# Varying a nanobody against a Novosphingobium monooxygenase

Our target was the antibiotic biosynthesis monooxygenase from Novosphingobium.

Target sequence: MLLVIGHLRFPAGARAGVLAALAEITRETRAEPGCLFYDFAEDVLEPDCFRVSEGWRDAEALRGHWASAHMDRFRAAREALGMSERVVTLYETAGPTEI

Starting nanobody, numbered sequentially along the chain: QVQLVESGGGLVQAGGSLRLSCAASGRTFSIRATGWFRQAQGKEREFVATIIFRLGLTYYTNSVKGRFTISRDDATNTVYLQMNSLKPEDTAIYYCAADTNPVGITIDPEGGYDYWGQGTQVTVSS

Structure prediction before any mutation:
Amino acid sequence: MLLVIGHLRFPAGARAGVLAALAEITRETRAEPGCLFYDFAEDVLEPDCFRVSEGWRDAEALRGHWASAHMDRFRAAREALGMSERVVTLYETAGPTEI
Amino acid sequence: QVQLVESGGGLVQAGGSLRLSCAASGRTFSIRATGWFRQAQGKEREFVATIIFRLGLTYYTNSVKGRFTISRDDATNTVYLQMNSLKPEDTAIYYCAADTNPVGITIDPEGGYDYWGQGTQVTVSS
Repeated sequence: MLLVIGHLRFPAGARAGVLAALAEITRETRAEPGCLFYDFAEDVLEPDCFRVSEGWRDAEALRGHWASAHMDRFRAAREALGMSERVVTLYETAGPTEI
Repeated sequence: QVQLVESGGGLVQAGGSLRLSCAASGRTFSIRATGWFRQAQGKEREFVATIIFRLGLTYYTNSVKGRFTISRDDATNTVYLQMNSLKPEDTAIYYCAADTNPVGITIDPEGGYDYWGQGTQVTVSS
């Protein structure tokens, strides 16, 4: 199981367009085979910061996501919306343990 | 504790190809990913491609996707960047960088790589 944890930043004036783009990529990504979860949330303290949490079954699933048409559209939308920062980290995990 | 040496840069005409090499030495067992970055004159350094060793995952910036291929030779501790269909805007100093973070692998941003090479010049003429 792979985790991708990070955040994106956008100009404050872009917020409405950002929310629309994030809703679109979230909907399409959650429908992908091997997507375990795919979530965006606004940071409670930093209004220009959108946090992402992704779970993928394996490396093939993540590779398929990176090559998808909806990711190509999202990359173009991020550029058009003036994304100023993208920081994401990939973690290899044994999977979840219930607590 | 890790040293990286780039090679394979040079002058090439538009539409041509080059293959860059990033040879690693020292504590190479600690390297989990290798990335390529480039810096054109007067511009900020930008991400080009990364390969994540254990997973065999590769990631590319959009402007090079389909033209550049990153690969690794485990036997020689060398990572390659095959650059095809080169354009004048690909002209830059190319740097390789290593991520030795024991917990996570930074996929895209400059700040996740601990070790850097000295760079190799690539010049694409029109």

Every structure and binding effect here was computed, and none was measured.

## 1. I107L and D108E

So here's the deal with the I107L/D108E variant: it was predicted to bind better than the starting design. In CDR3, L107 kept isoleucine's packing against target W66 and V88 and its backbone hydrogen bond to V88, but lost target L90. The longer E108 preserved the salt bridge to target R86, though with less packing. Meanwhile, binder Y59 gained a hydrogen bond to R86, which may have helped. We carried both mutations forward, and this became our incumbent, the best design so far.

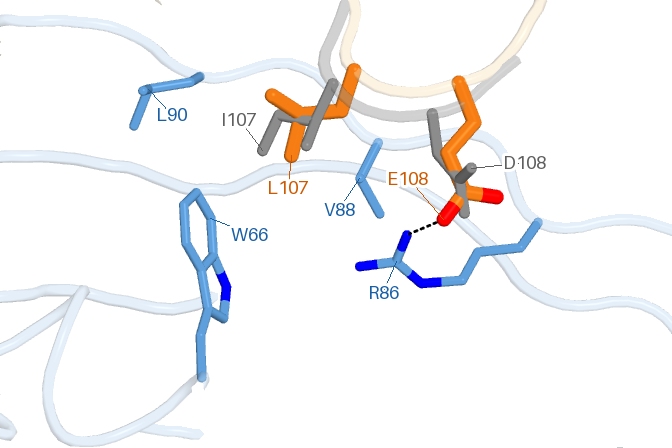
I107L and D108E near target W66, R86, V88 and L90, with old side chains gray, new ones orange and target residues blue. The close-ups each come from a single predicted structure, whose polar contacts are dashed; only those that persist from model to model count as bonds in the text.

## 2. I105K and T106S

The I105K/T106S variant showed far poorer predicted binding than the incumbent. In CDR3, I105 had made a backbone hydrogen bond to target L90, while T106 had grazed target V88 and T89. Now the binder could not be placed reliably. Both mutations removed β-branched side chains, which suit extended backbones, so perhaps the loop paired less readily with the target's strand.

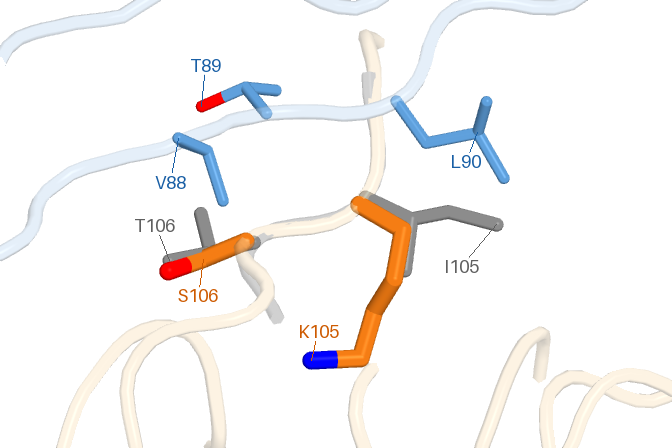
I105K and T106S beside target V88, T89 and L90.

## 3. Y59W and L107V

For the binder carrying Y59W and L107V, predicted association was disfavored relative to the incumbent. In CDR2, W59 still lay against target W66 and reached target R75, but tyrosine's hydrogen bond to R86 was gone. The shorter V107 touched only target V88, giving up W66 and the backbone hydrogen bond. Binder N62 also came away from R75. Either mutation could have been responsible.

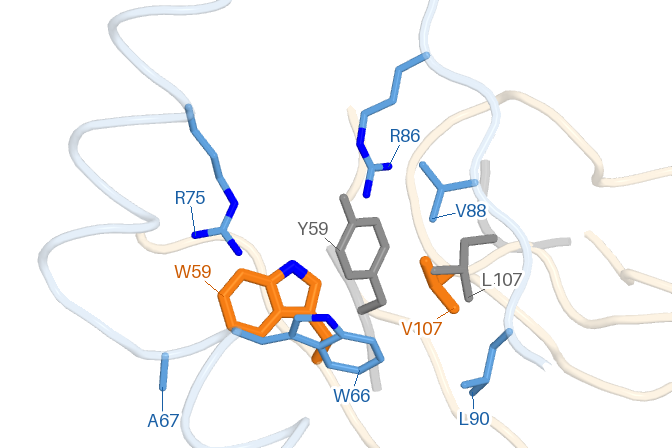
Y59W and L107V with target W66, R75, R86, V88 and L90.

## 4. R54S and G104N

When we introduced R54S and G104N, what we saw was much looser predicted binding, with no dependable placement. R54, in CDR2, had packed against target E92 and formed a salt bridge that serine cannot make. G104, in CDR3, had skimmed target T89, L90 and Y91, where asparagine may have been too bulky.

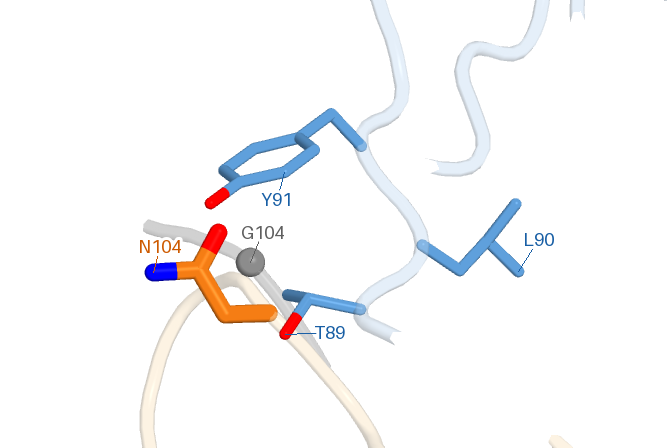
G104N beside target T89, L90 and Y91.

## 5. L55Y and Y59Q

Next, the L55Y/Y59Q variant was predicted to bind less tightly than the incumbent. In CDR2, Y55 retained leucine's contacts with target L2 and E92, reached target A59, and added hydrogen bonds to E92 and, through a backbone contact, R63. Q59 stayed against target W66 but lost the hydrogen bond to R86. Binder L107 regained target L90, while binder P109 left target V87. Notice that new contacts did not guarantee a gain; losing the tyrosine at binder position 59 may have outweighed them.

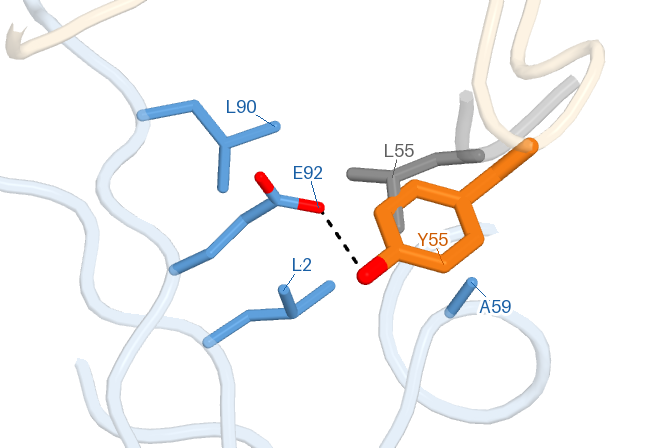
L55Y with target L2, A59, L90 and E92.

## 6. L57A

Applied to the incumbent, L57A strongly disfavored binding in the prediction. This CDR2 leucine had rested against A59, R63 and W66 on a target helix. With alanine, no convincing complex emerged. Because this was a lone mutation, we can pin the loss on it: a methyl group was presumably too small to cover that patch.

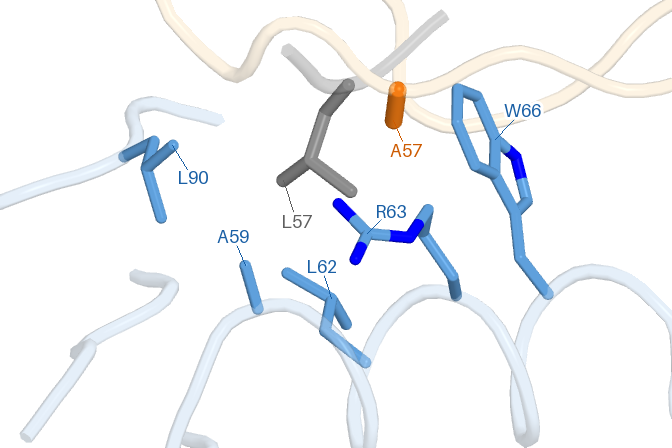
L57A facing target A59, L62, R63, W66 and L90.

## 7. L57V and T106L

Here's the deal with L57V and T106L: the variant was predicted to bind far worse, and its position on the target was uncertain. Valine is hydrophobic, but may have fallen short of target A59, R63 and W66, as alanine apparently did. T106L also removed a hydroxyl beside target V88 and T89, so we cannot blame valine alone.

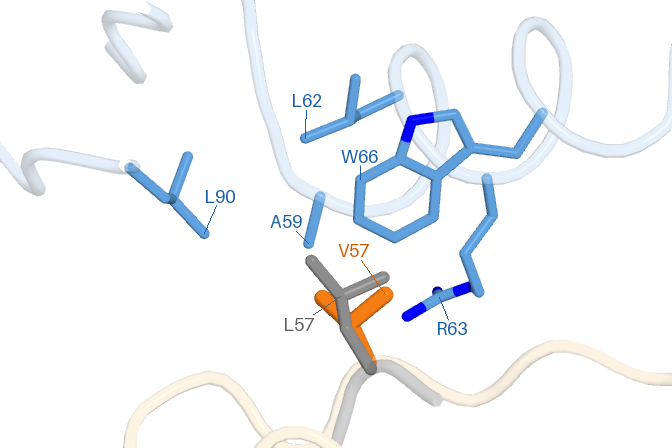
L57V facing target A59, L62, R63, W66 and L90.

## 8. L55I and L57W

The L55I/L57W variant showed much poorer predicted binding. The two leucines had covered target L2 and E92, and target A59, R63 and W66, respectively; their replacements gave no trustworthy arrangement. Tryptophan may have overfilled the space against the helix, though isoleucine's earlier branch point could also have mattered.

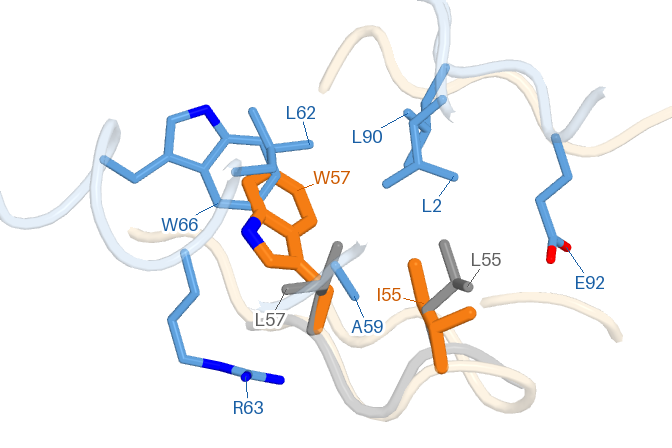
L55I and L57W, with the variant laid onto the earlier design's pose, near target L2, A59, R63, W66 and E92.

## 9. D99N

For the binder carrying D99N, predicted association was favored over the incumbent. Neither aspartate nor asparagine at this CDR3 position touched the target consistently. Yet binder L55 now reached target A59, binder L57 reached target L62, and binder T106 formed a hydrogen bond to target T89. Removing the charge may have let the loops settle differently, an indirect effect. D99N joined the incumbent.

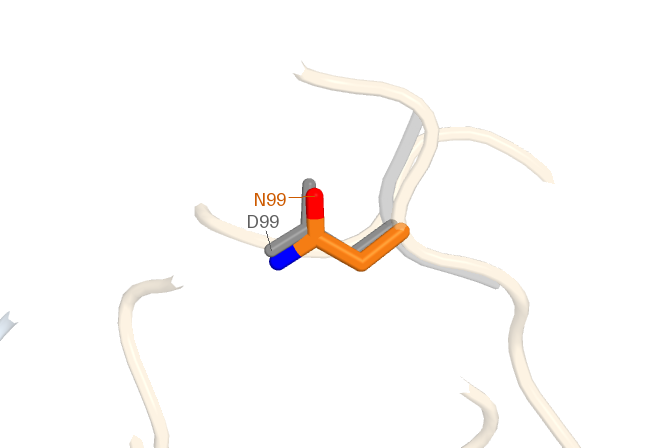
D99N, with no target residue close enough to be drawn.

## 10. R54F and G104K

When we introduced R54F and G104K, we saw far looser predicted binding and no credible docking. Phenylalanine could not replace arginine's salt bridge to target E92, and lysine put a long, charged chain where glycine had brushed target T89, L90 and Y91. As in variant 4, the two effects could not be separated.

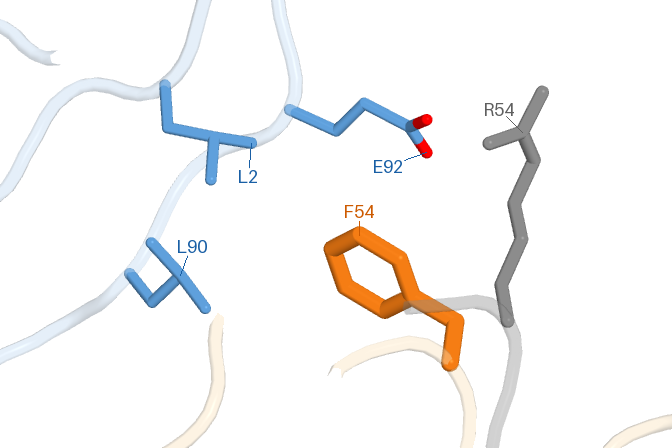
R54F near target L2, L90 and E92.

## 11. G104R

The G104R variant was predicted to bind far less tightly than the incumbent. Arginine did pack against target T89 and Y91, which glycine had only grazed, while binder L57 lost target L62. Those contacts hardly explain so large a drop. Glycine's small size or backbone freedom probably suited this spot, which would also fit the asparagine and lysine variants.

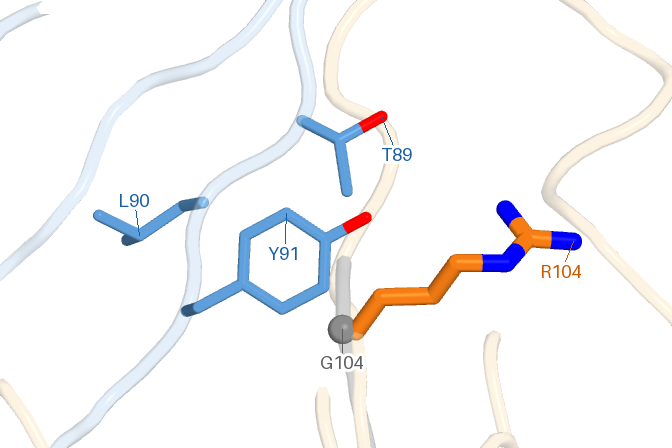
G104R beside target T89, L90 and Y91.

## 12. V103W and I105S

Applied to the incumbent, V103W with I105S heavily disfavored predicted binding. In CDR3, V103 had leaned on target Y91, and I105 had hydrogen-bonded through its backbone to target L90. The variant found no reliable binding position. Tryptophan may have crowded Y91, or serine may have supported the extended backbone less well.

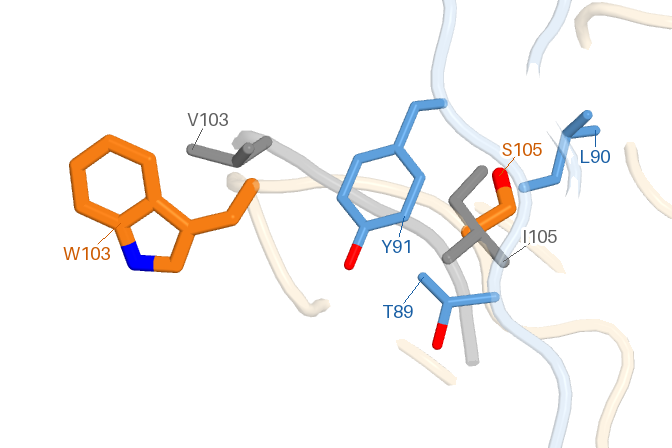
V103W and I105S beside target T89, L90 and Y91.

## 13. G56K and P109N

So here's the deal with G56K and P109N: this variant was predicted to bind better. In CDR2, K56 kept glycine's backbone hydrogen bond to target R63. In CDR3, N109 lay against target V87, as proline had. Binder L57 actually lost target L62, so the contacts did not explain the gain. Both mutations entered the incumbent, without our knowing which helped.

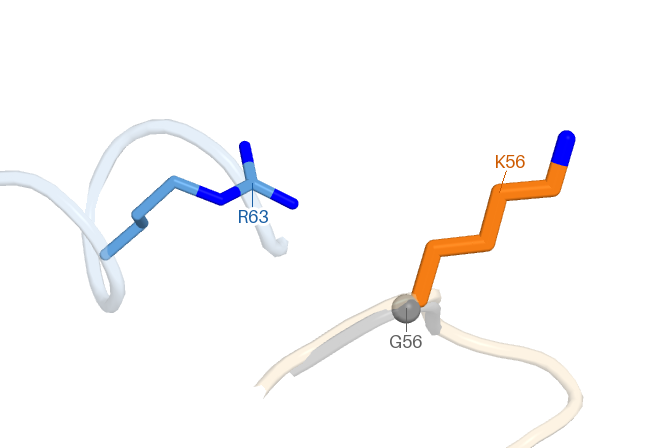
G56K beside target R63.

## 14. R54N and L57M

The R54N/L57M variant showed poorer predicted binding. N54 made a hydrogen bond to target E92 in place of the salt bridge. Flexible M57 kept target A59, R63 and W66 and added target L62, while binder K56 lost its backbone hydrogen bond to R63. Methionine thus seemed to fit the patch, and the missing charge pair was a plausible, though unproven, cause of the decline.

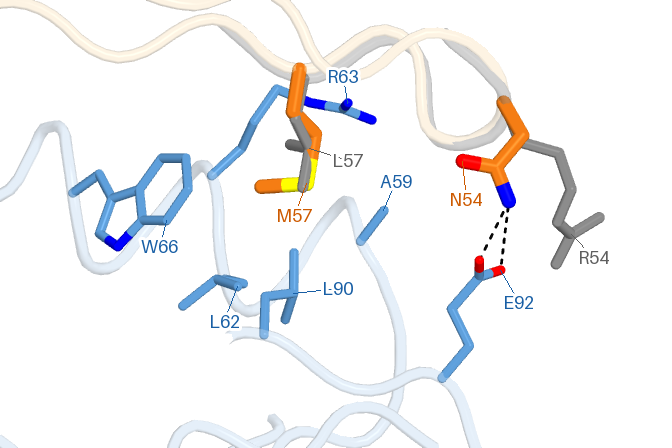
R54N and L57M with target A59, L62, R63, W66 and E92.

## 15. L107I and E108D

For the binder carrying L107I and E108D, predicted association was on par with the incumbent. This undid our first pair of mutations. I107 kept the contacts with target W66 and V88 and added L90; D108 kept the salt bridge to target R86 but packed less against it. Binder Y59 gained packing and a hydrogen bond with target R75. The earlier advantage may have depended on the surrounding sequence. We kept L107 and E108.

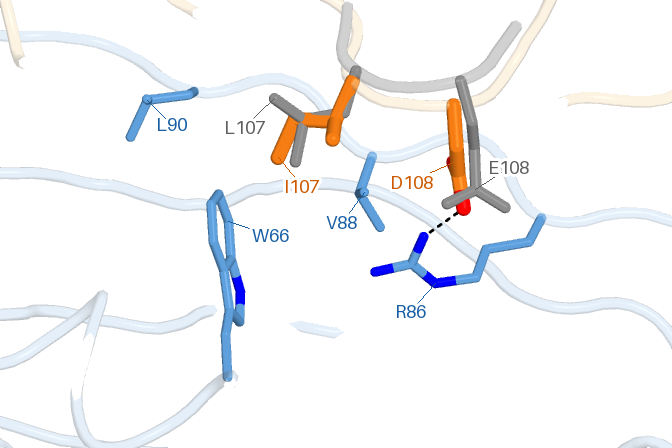
L107I and E108D with target W66, R86, V88 and L90.

## 16. L55I and G104R

When we introduced L55I and G104R, predicted binding was much looser. I55 matched leucine's contacts with target L2, A59 and E92, and R104 again lay against target T89 and Y91. But binder L57 lost target A59, binder T106 lost its hydrogen bond to T89, and framework K65 lost its salt bridge to target D72. G104R had been very costly alone, making it the likelier cause.

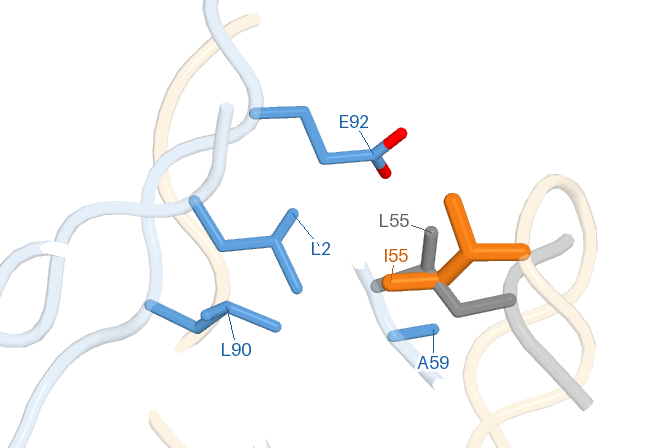
L55I with target L2, A59, L90 and E92.

## 17. I52K and L55Q

The I52K/L55Q variant was predicted to bind far less tightly than the incumbent, with no well-defined complex. In CDR2, I52 had lightly touched target W66 and L90, and L55 had covered target L2, A59 and E92. Putting a charge and a polar amide against this largely hydrophobic surface probably cost both packing and hydration.

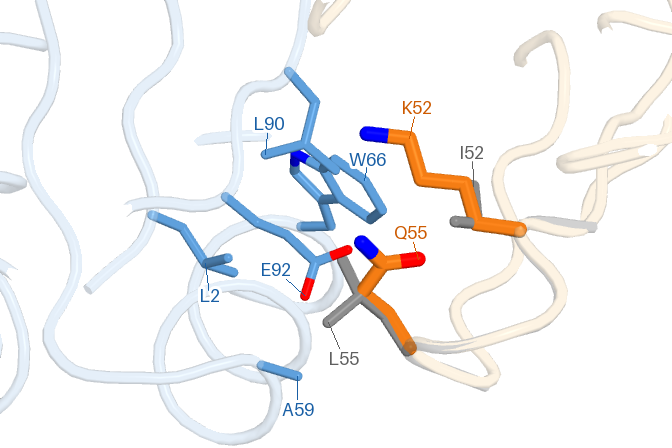
I52K and L55Q, with the variant laid onto the earlier design's pose, near target L2, A59, W66, L90 and E92.

## What the predictions favored

Our best design was variant 13, carrying G56K, D99N, I107L, D108E and P109N. It was predicted to bind far better than the start, with a confidently modelled interface.

Final sequence: QVQLVESGGGLVQAGGSLRLSCAASGRTFSIRATGWFRQAQGKEREFVATIIFRLKLTYYTNSVKGRFTISRDDATNTVYLQMNSLKPEDTAIYYCAANTNPVGITLENEGGYDYWGQGTQVTVSS

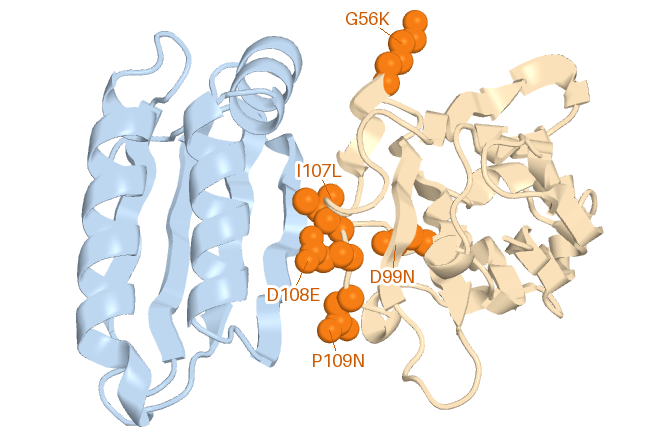
The final complex, with the target pale blue, the binder pale orange and side chains that differ from the start as orange spheres.

So what did this target want? Along its strand, the predictions favored CDR3 backbone pairing, from binder I105 to target L90 and binder 107 to target V88. Glycine at binder 104 mattered, and the best design kept V103 against target Y91 and T106 hydrogen-bonded to target T89. Neutral asparagine was preferred to aspartate at binder 99.

Over the helix and neighboring strands, they favored medium-sized hydrophobic side chains: binder L55 on target L2 and A59, L57 on A59, R63 and W66, and leucine or isoleucine at 107 on W66 and V88. Binder Y59 offered both a ring for W66 and a hydroxyl for R86.

The favored design also paired opposite charges: binder R54 with target E92, binder K65 with target D72, and an acid at binder 108 with target R86.

The clearest things to avoid, in these predictions, were alanine at binder 57 and arginine at binder 104. Paired mutations also cautioned against removing R54 or Y59, replacing I105 with polar residues, or making binder 52 and 55 polar together.